The target is the phosphatase domain-containing protein of the polynucleotide kinase PNKP family.

Target sequence: MSAKPCVIVDIDGTLAEFDAEKMRDWVLGSEKQWPPFFEAMADAPPNAAIHKLVALLNATEQAVVICSGRPAAFRLHTEAWLARHGIAYDGLYLRPDGDDGVADEEVKKGLLQQIVADGYRPWLAIDDRQAVVDFWRRAGLTCLQCAPGNF

Starting binder: VDDDDDDDDDDLELEAARAFRELRMRRSPDARREKVRLARRWGGATSARERRAVIRELRRVVRAYQ

Predicted starting complex, target first:
């Protein structure tokens, strides 16, 4: 078997109870707002249902691949948040440097290509934003659209 | 009194993130099970002593499964 089956999981609005559009406003606009971003990231609670689902997936042989529009420049801070909340994963894919103005679904199109090139075979995606959910489904994945987080 | 614990806690979180990154590069199913176990212990740790113990165990597991 040459490809490793995986489940793709988003962070903001999915694993984290956090408004993904507010996150984008802080870190992807022409005027970066790093202090609100770091405070929000540190304080964001995990979404209990998604946290539990990921823990159940990790108890099996399914690879968990995290795919997020968060900037790659702050990879260690994102890894620290995941670790702080006890979230294990097999891969972490983030918005590339230089893609700050690119819509989340276009970023994730490129990240999906990288995920597949790295030897994964995604069969399920979990995401909250309608445009991204539509993208996953057009890409041939079943996508579970989770409920909006509390704001 | 530990008035500066917040800065030390941030350093430990980054250190743990680096150690978990190293462990994720191991392909052994046993290493993956240890990753999941240690992620739970890290998330449940409430003191710097517990957190450093998790980091030490992470490094030992990384070496064991090279």
């Amino acid at each position: 078997m040459s490809a490793k089956p995986c489940v793709i999981v988003d962070i903001d609005g999915t694993l984290a109870e956090f408004d993904a559009e507010k996150m984008r406003d802080w870190v992807l606009g022409s005027e970066k707002q790093w202090p609100p971003f770091f405070e929000a990231m540190a304080d964001a609670p995990p979404n209990a249902a998604i946290h539990k689902l990921v823990a159940l997936l990790n108890a099996t042989e399914q690879a968990v691949v995290i795919c997020s529009g968060r900037p790659a420049a702050f990879r260690l801070h994102t890894e620290a948040w995941l670790a702080r909340h006890g979230i294990a994963y097999d891969g972490l894919y983030l918005r590339p440097d230089g893609d700050d103005g690119v819509a989340d679904e276009e970023v994730k199109k490129g990240l999906l290509q990288q995920i597949v090139a790295d030897g994964y075979r995604p069969w399920l995606a979990i995401d909250d934003r309608q445009a991204v959910v539509d993208f996953w489904r057009r890409a041939g994945l079943t996508c579970l659209q989770c409920a909006p987080g509390n704001f | 009194v530990d008035d500066d614990d917040d800065d030390d806690d941030d350093d430990l979180e980054l250190e743990a993130a680096r150690a978990f990154r190293e462990l994720r590069m191991r392909r052994s199913p046993d290493a993956r099970r240890e990753k999941v176990r240690l992620a739970r212990r890290w998330g449940g740790a409430t003191s710097a002593r517990e957190r450093r113990a998790v980091i030490r165990e992470l490094r030992r597991v990384v070496r064991a499964y090279q």

Nothing here comes from an experiment: all structures and binding effects are computational predictions.

The first mutant pairs E13G with R18E, and predicted affinity goes far down. In the parent's first helix, Glu13 forms a salt bridge with the target's Arg84, while Arg18 rests against the target's Leu76. Glycine removes the acid and tends to loosen a helix, and glutamate reverses the charge at 18. The mutant has no reliable binding pose, and either swap could be responsible.

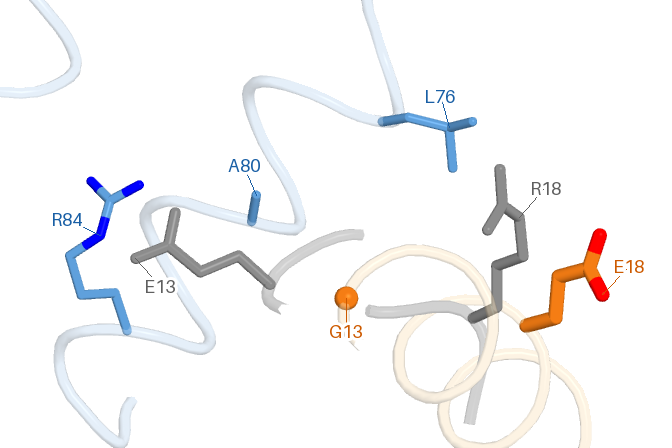
E13G and R18E near the target's Leu76, Ala80 and Arg84, with old side chains in gray, new ones in orange and target residues in blue. These views use one predicted model apiece and draw its polar contacts as dashes; some don't hold up in repeat predictions, and the text doesn't count them.

The outcome of E13R is a large loss in predicted binding. Here too the binder finds no convincing pose. The swap puts a positive charge where Glu13 paired with the target's Arg84, so an attraction probably becomes a repulsion.

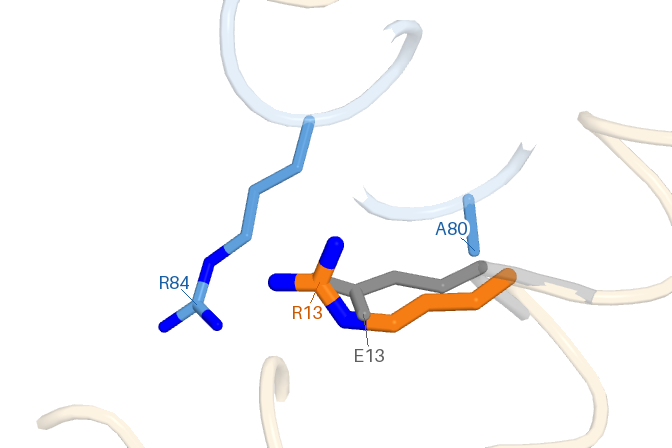
E13R laid onto the parent's pose, beside the target's Ala80 and Arg84.

With A17G, one would expect weaker binding than the parent's. Ala17, on the first helix, nestles against the target's Glu79 and Ala80, whereas glycine makes no lasting contact. The lost methyl group likely both fills a small space and steadies the helix.

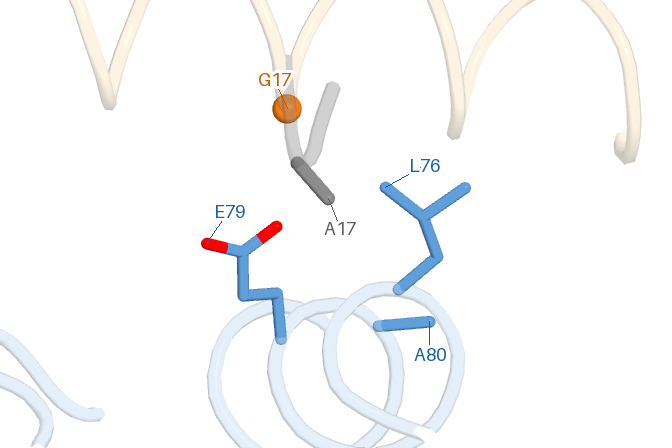
A17G facing the target's Leu76, Glu79 and Ala80.

Against the parent, A39T is predicted to be stronger. Ala39, on the second helix, lies against Gly86 and Ala88 in a target loop. Threonine keeps those contacts and also reaches Ile87 between them, suggesting that the loop has room for a somewhat larger, branched side chain. This mutant becomes the parent.

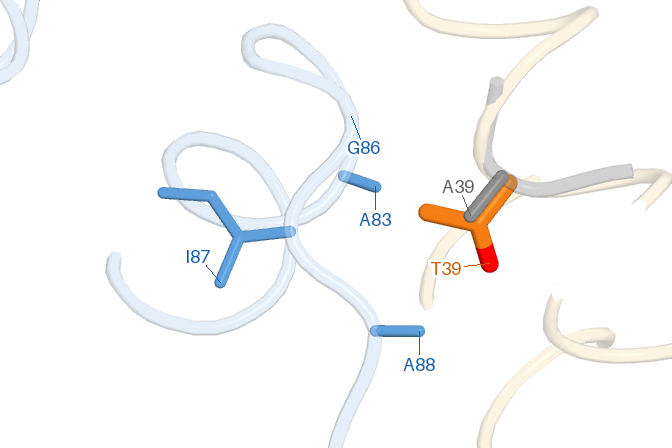
A39T with the target's Ala83, Gly86, Ile87 and Ala88.

Per the model, E13D with L14V probably boosts affinity. The shorter Asp13 keeps the salt bridge to the target's Arg84 and adds contact with its Ala80, while Val14 only grazes the target's Leu76, which Leu14 leaned on. The binder's Ala17, Arg18 and Phe20 also lose contact with Ala80, Leu76 and Ala83, respectively. The contacts therefore don't readily explain the gain, and neither swap can be credited alone. Both carry forward.

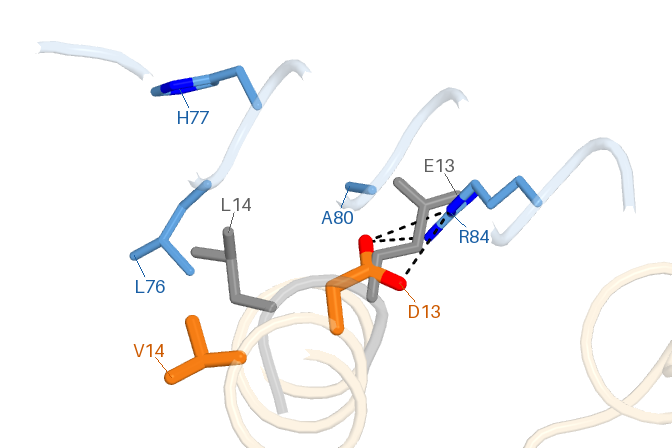
E13D and L14V alongside the target's Leu76, His77, Ala80 and Arg84.

Combining D9N and R21M sends predicted affinity sharply down. On the parent's first helix, Asp9 only brushes the target's Arg84, but Arg21 forms a salt bridge with the target's Glu79, despite the like charge of its Arg75 nearby. Both swaps remove a charge, and no dependable pose remains. The lost bridge is the likelier cause, though this pair cannot settle that.

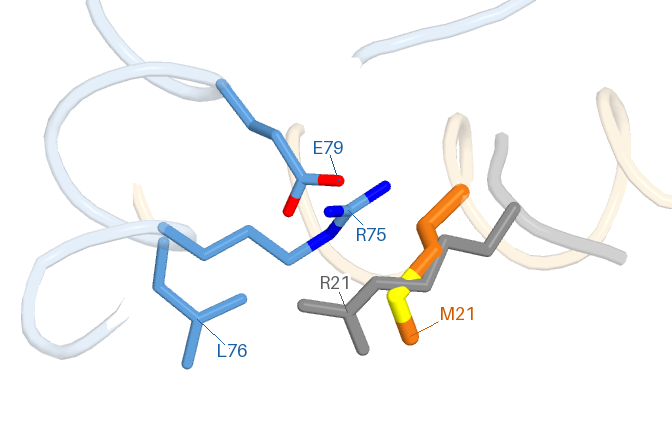
R21M near the target's Arg75, Leu76 and Glu79.

For R32S, the computed result is a large loss of engagement. From the second helix, Arg32 hydrogen bonds to the target's backbone at Asn58, Thr60 and Gln62, bonds to the Asn58 side chain, and forms a salt bridge with Asp90. Serine is too short to span this network and scarcely reaches Asp90. A new salt bridge from the binder's Arg33 to the target's Glu61 apparently cannot compensate.

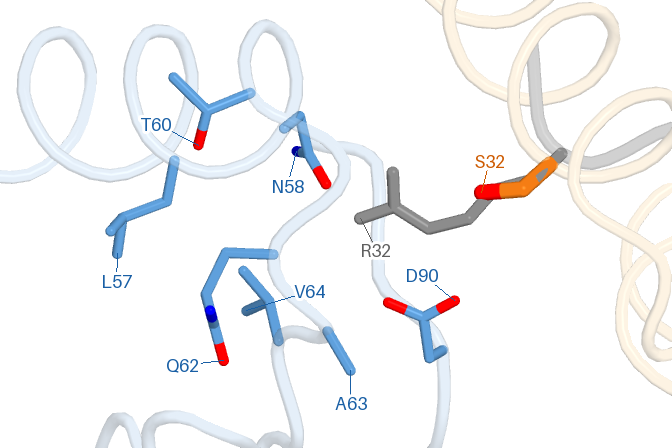
R32S amid the target's Asn58, Thr60, Gln62 and Asp90.

The D13Y mutant is expected to bind far more weakly than the parent. Asp13 sits against the target's Ala80 and pairs with its Arg84, while the tyrosine version has no well-defined pose. As with glycine and arginine here, the negative charge is gone, which points to a need for an acid. The ring's bulk may add to the trouble.

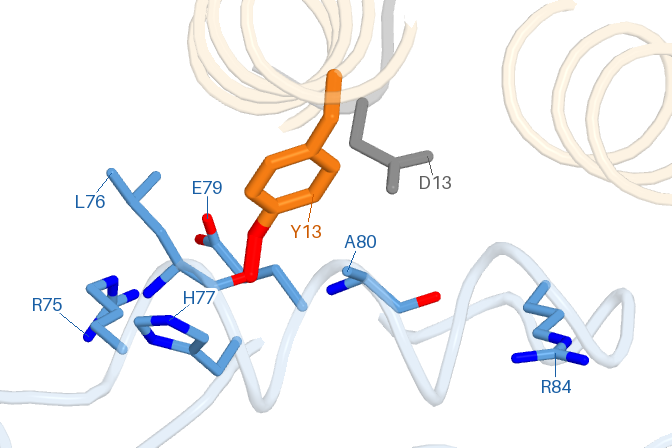
D13Y near the target's Leu76, Glu79, Ala80 and Arg84.

Next to the parent, R24K comes out much weaker in the prediction. Arg24, on the first helix, forms a salt bridge with the target's Glu79, hydrogen bonds to its Tyr89, and lies against both Tyr89 and Asp90. Lysine keeps the charge, yet no trustworthy pose emerges. The site probably needs arginine's flat guanidinium group, which can donate hydrogen bonds in several directions.

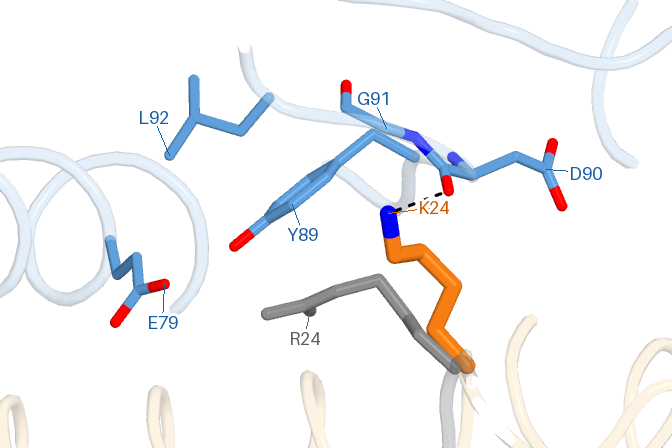
R24K beside the target's Glu79, Tyr89 and Asp90.

According to the model, W42F likely raises affinity. Trp42, on the second helix, contacts the target's Ala83. Phenylalanine touches both Ala83 and Arg84, and the binder's Arg18 regains its contact with the target's Leu76. The smaller ring may sit more comfortably against this target helix. Phe42 stays in the parent from here.

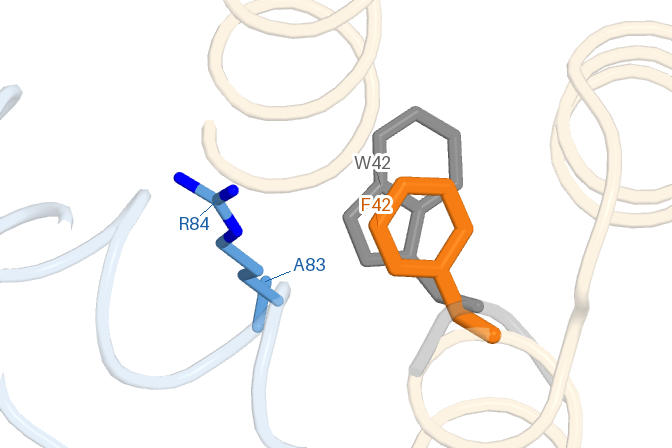
W42F against the target's Ala83 and Arg84.

R21I takes predicted affinity a long way down. Isolehucine still touches the target's Glu79 but cannot form Arg21's salt bridge. The binder's Arg24 also loses its own bridge to Glu79 and its hold on the target's Tyr89. Removing the positive charge near the target's Arg75 seems a poor trade for these polar contacts.

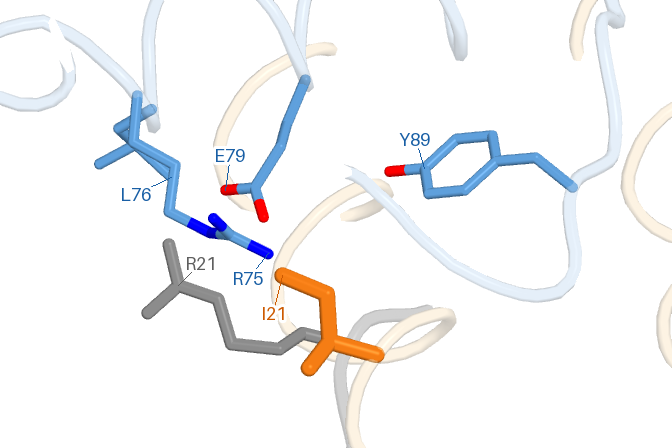
R21I with the target's Arg75, Leu76, Glu79 and Tyr89.

The modelled effect of A17L is a loss of binding. Leucine touches the target's Glu79 and Ala80, where the parent's alanine now touches only Glu79. However, the binder's Val14 and Arg18 both come away from the target's Leu76, and its Arg27 ends up near the like-charged Lys4 of the target. Leucine may be wedging the helices apart. With glycine also worse, alanine looks well sized for this spot.

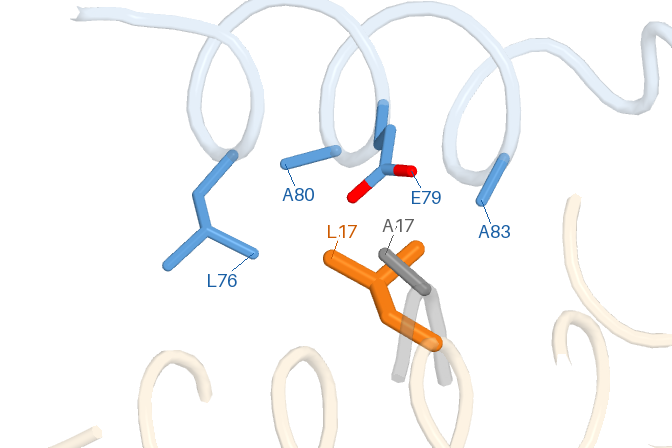
A17L facing the target's Leu76, Glu79, Ala80 and Ala83.

One would expect V14I to bind about as tightly as the parent. Both side chains rest on the target's Leu76, and the binder's Ala17 regains contact with the target's Ala80. The extra carbon seems to be tolerated without adding much, so Val14 stays.

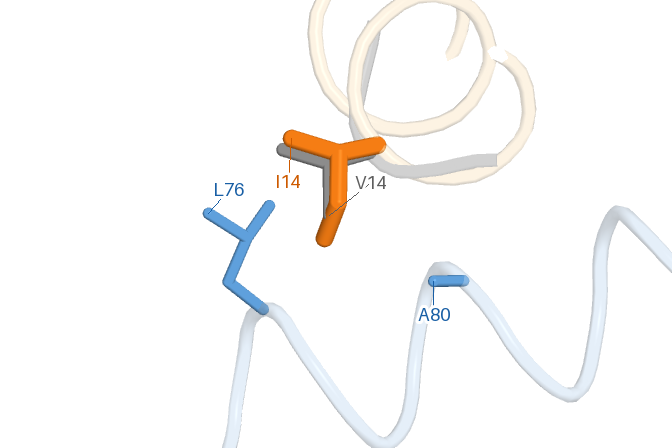
V14I next to the target's Leu76 and Ala80.

Compared with the parent, R21F is predicted to be far weaker. The ring makes only glancing contact with the target's Glu79, the salt bridge is gone, and the binder's Arg24 now sits close to the target's positively charged Arg75. Methionine, isoleucine and phenylalanine differ in shape but all lack a charge, which suggests that pairing with Glu79 is what position 21 contributes.

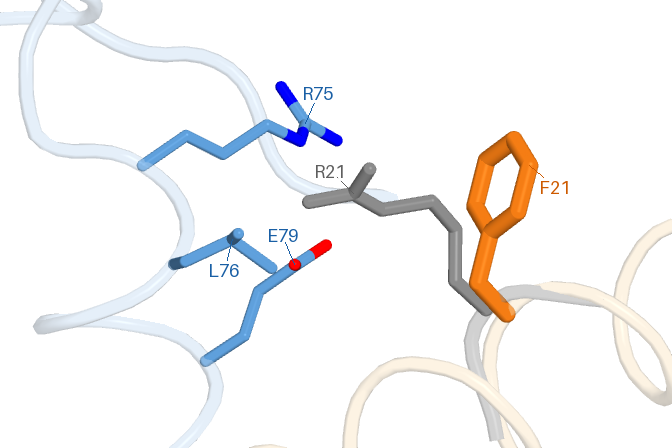
R21F near the target's Arg75, Leu76 and Glu79.

The model suggests that K35R increases affinity. On the second helix, arginine does what lysine did, hydrogen bonding to the backbone of the target's Tyr89 and forming a salt bridge with its Asp90. The visible change is at the binder's Arg24, which gives up its bridge to the target's Glu79 and gains a hydrogen bond to the Tyr89 backbone. That rearrangement, or a better fit of guanidinium against the loop, may account for the gain. Arg35 joins the parent.

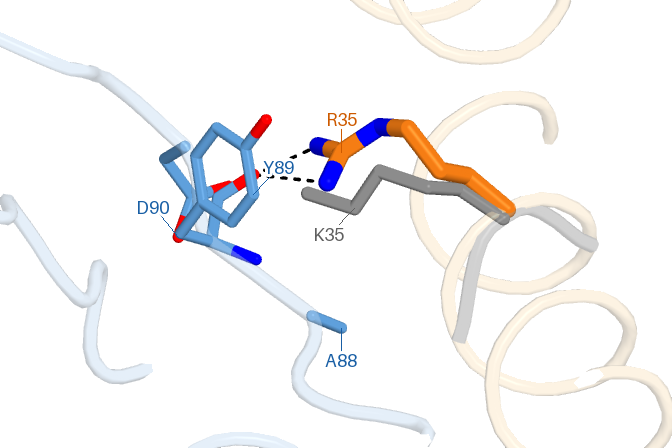
K35R beside the target's Ala88, Tyr89 and Asp90.

E15Q leaves predicted affinity roughly flat. Neither glutamate nor glutamine at this first-helix position has a steady contact with the target. A salt bridge between the binder's Asp10 and the target's Arg84 disappears at no evident cost, so it may be a secondary interaction. The parent keeps Glu15.

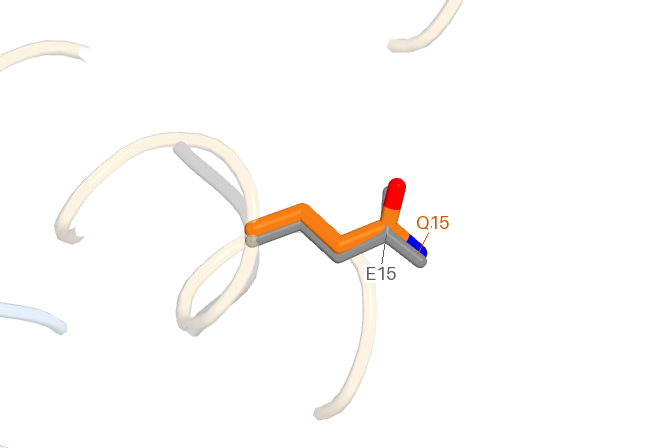
E15Q, with no target residue close enough to draw.

The outcome of V36I is essentially no change in computed binding. Valine and isoleucine both reach from the second helix to the target's Asn58 and Ala88. Either branched hydrophobic side chain appears to serve, and Val36 is retained.

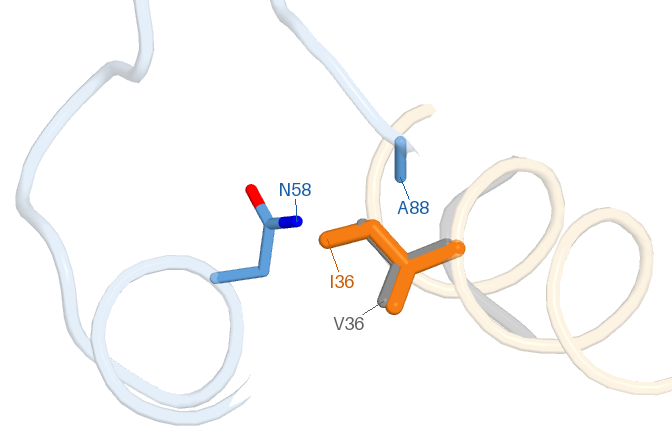
V36I with the target's Asn58 and Ala88.

With F20Y and F42W together, one would expect much weaker binding than the parent's. Tyr20, on the first helix, touches the target's Ala83 just as phenylalanine did, while Trp42 keeps Ala83 but loses the target's Arg84. Elsewhere, the binder's Asp10 loses its bridge to Arg84, Val14 leaves Leu76, and Arg24 trades its bond to the Tyr89 backbone for the earlier bridge to Glu79. Restoring tryptophan undoes a favorable swap and probably explains some of the drop, but the share due to tyrosine's hydroxyl is unknown.

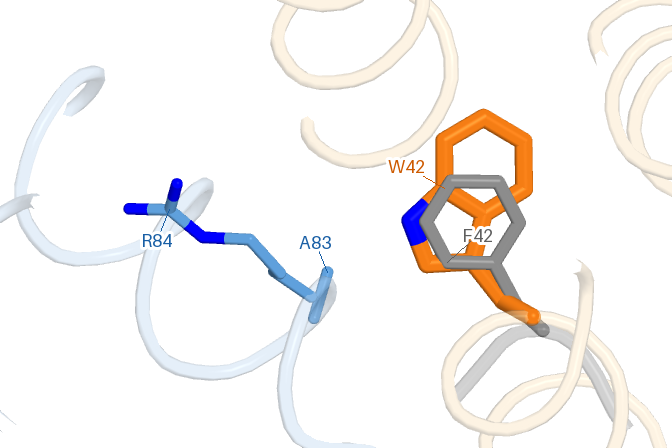
F42W against the target's Ala83 and Arg84.

The best design overall is the parent that emerged from K35R, carrying E13D, L14V, K35R, A39T and W42F. It has a confidently modelled interface and is predicted to bind far better than the starting binder.

Final binder: VDDDDDDDDDDLDVEAARAFRELRMRRSPDARRERVRLTRRFGGATSARERRAVIRELRRVVRAYQ

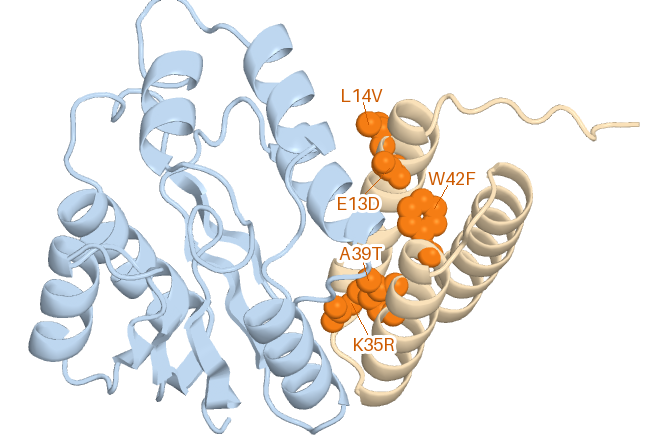
The final complex, with the target in pale blue, the binder in pale orange and the side chains that differ from the start as orange spheres.

For this target, the predictions favor well-placed charges around a close-fitting set of smaller contacts. The binder's first helix wants an acid at 13 for the target's Arg84, arginine at 21 for Glu79, and arginine at 24 for Tyr89 and Asp90. On the second helix, Arg32 ties into the target's backbone around Asn58 and Gln62, and it shares Asp90 with position 35, where arginine is preferred to lysine.

Among the packing positions, the predictions favor alanine at 17 against the target's Glu79, threonine at 39 along the loop from Gly86 to Ala88, and phenylalanine at 42 against Ala83 and Arg84. Valine or isoleucine suits both 14, facing the target's Leu76, and 36, facing its Asn58 and Ala88. The binder's Arg18 and Phe20 touch Leu76 and Ala83, respectively, though neither was changed on its own.

The swaps to avoid, by these predictions, are those that remove the acid at 13, make 21 hydrophobic, shorten 32 to serine, or treat lysine as a stand-in for Arg24. Size matters too: glycine looks too small at 17, leucine too large there, and tryptophan a poorer fit than phenylalanine at 42.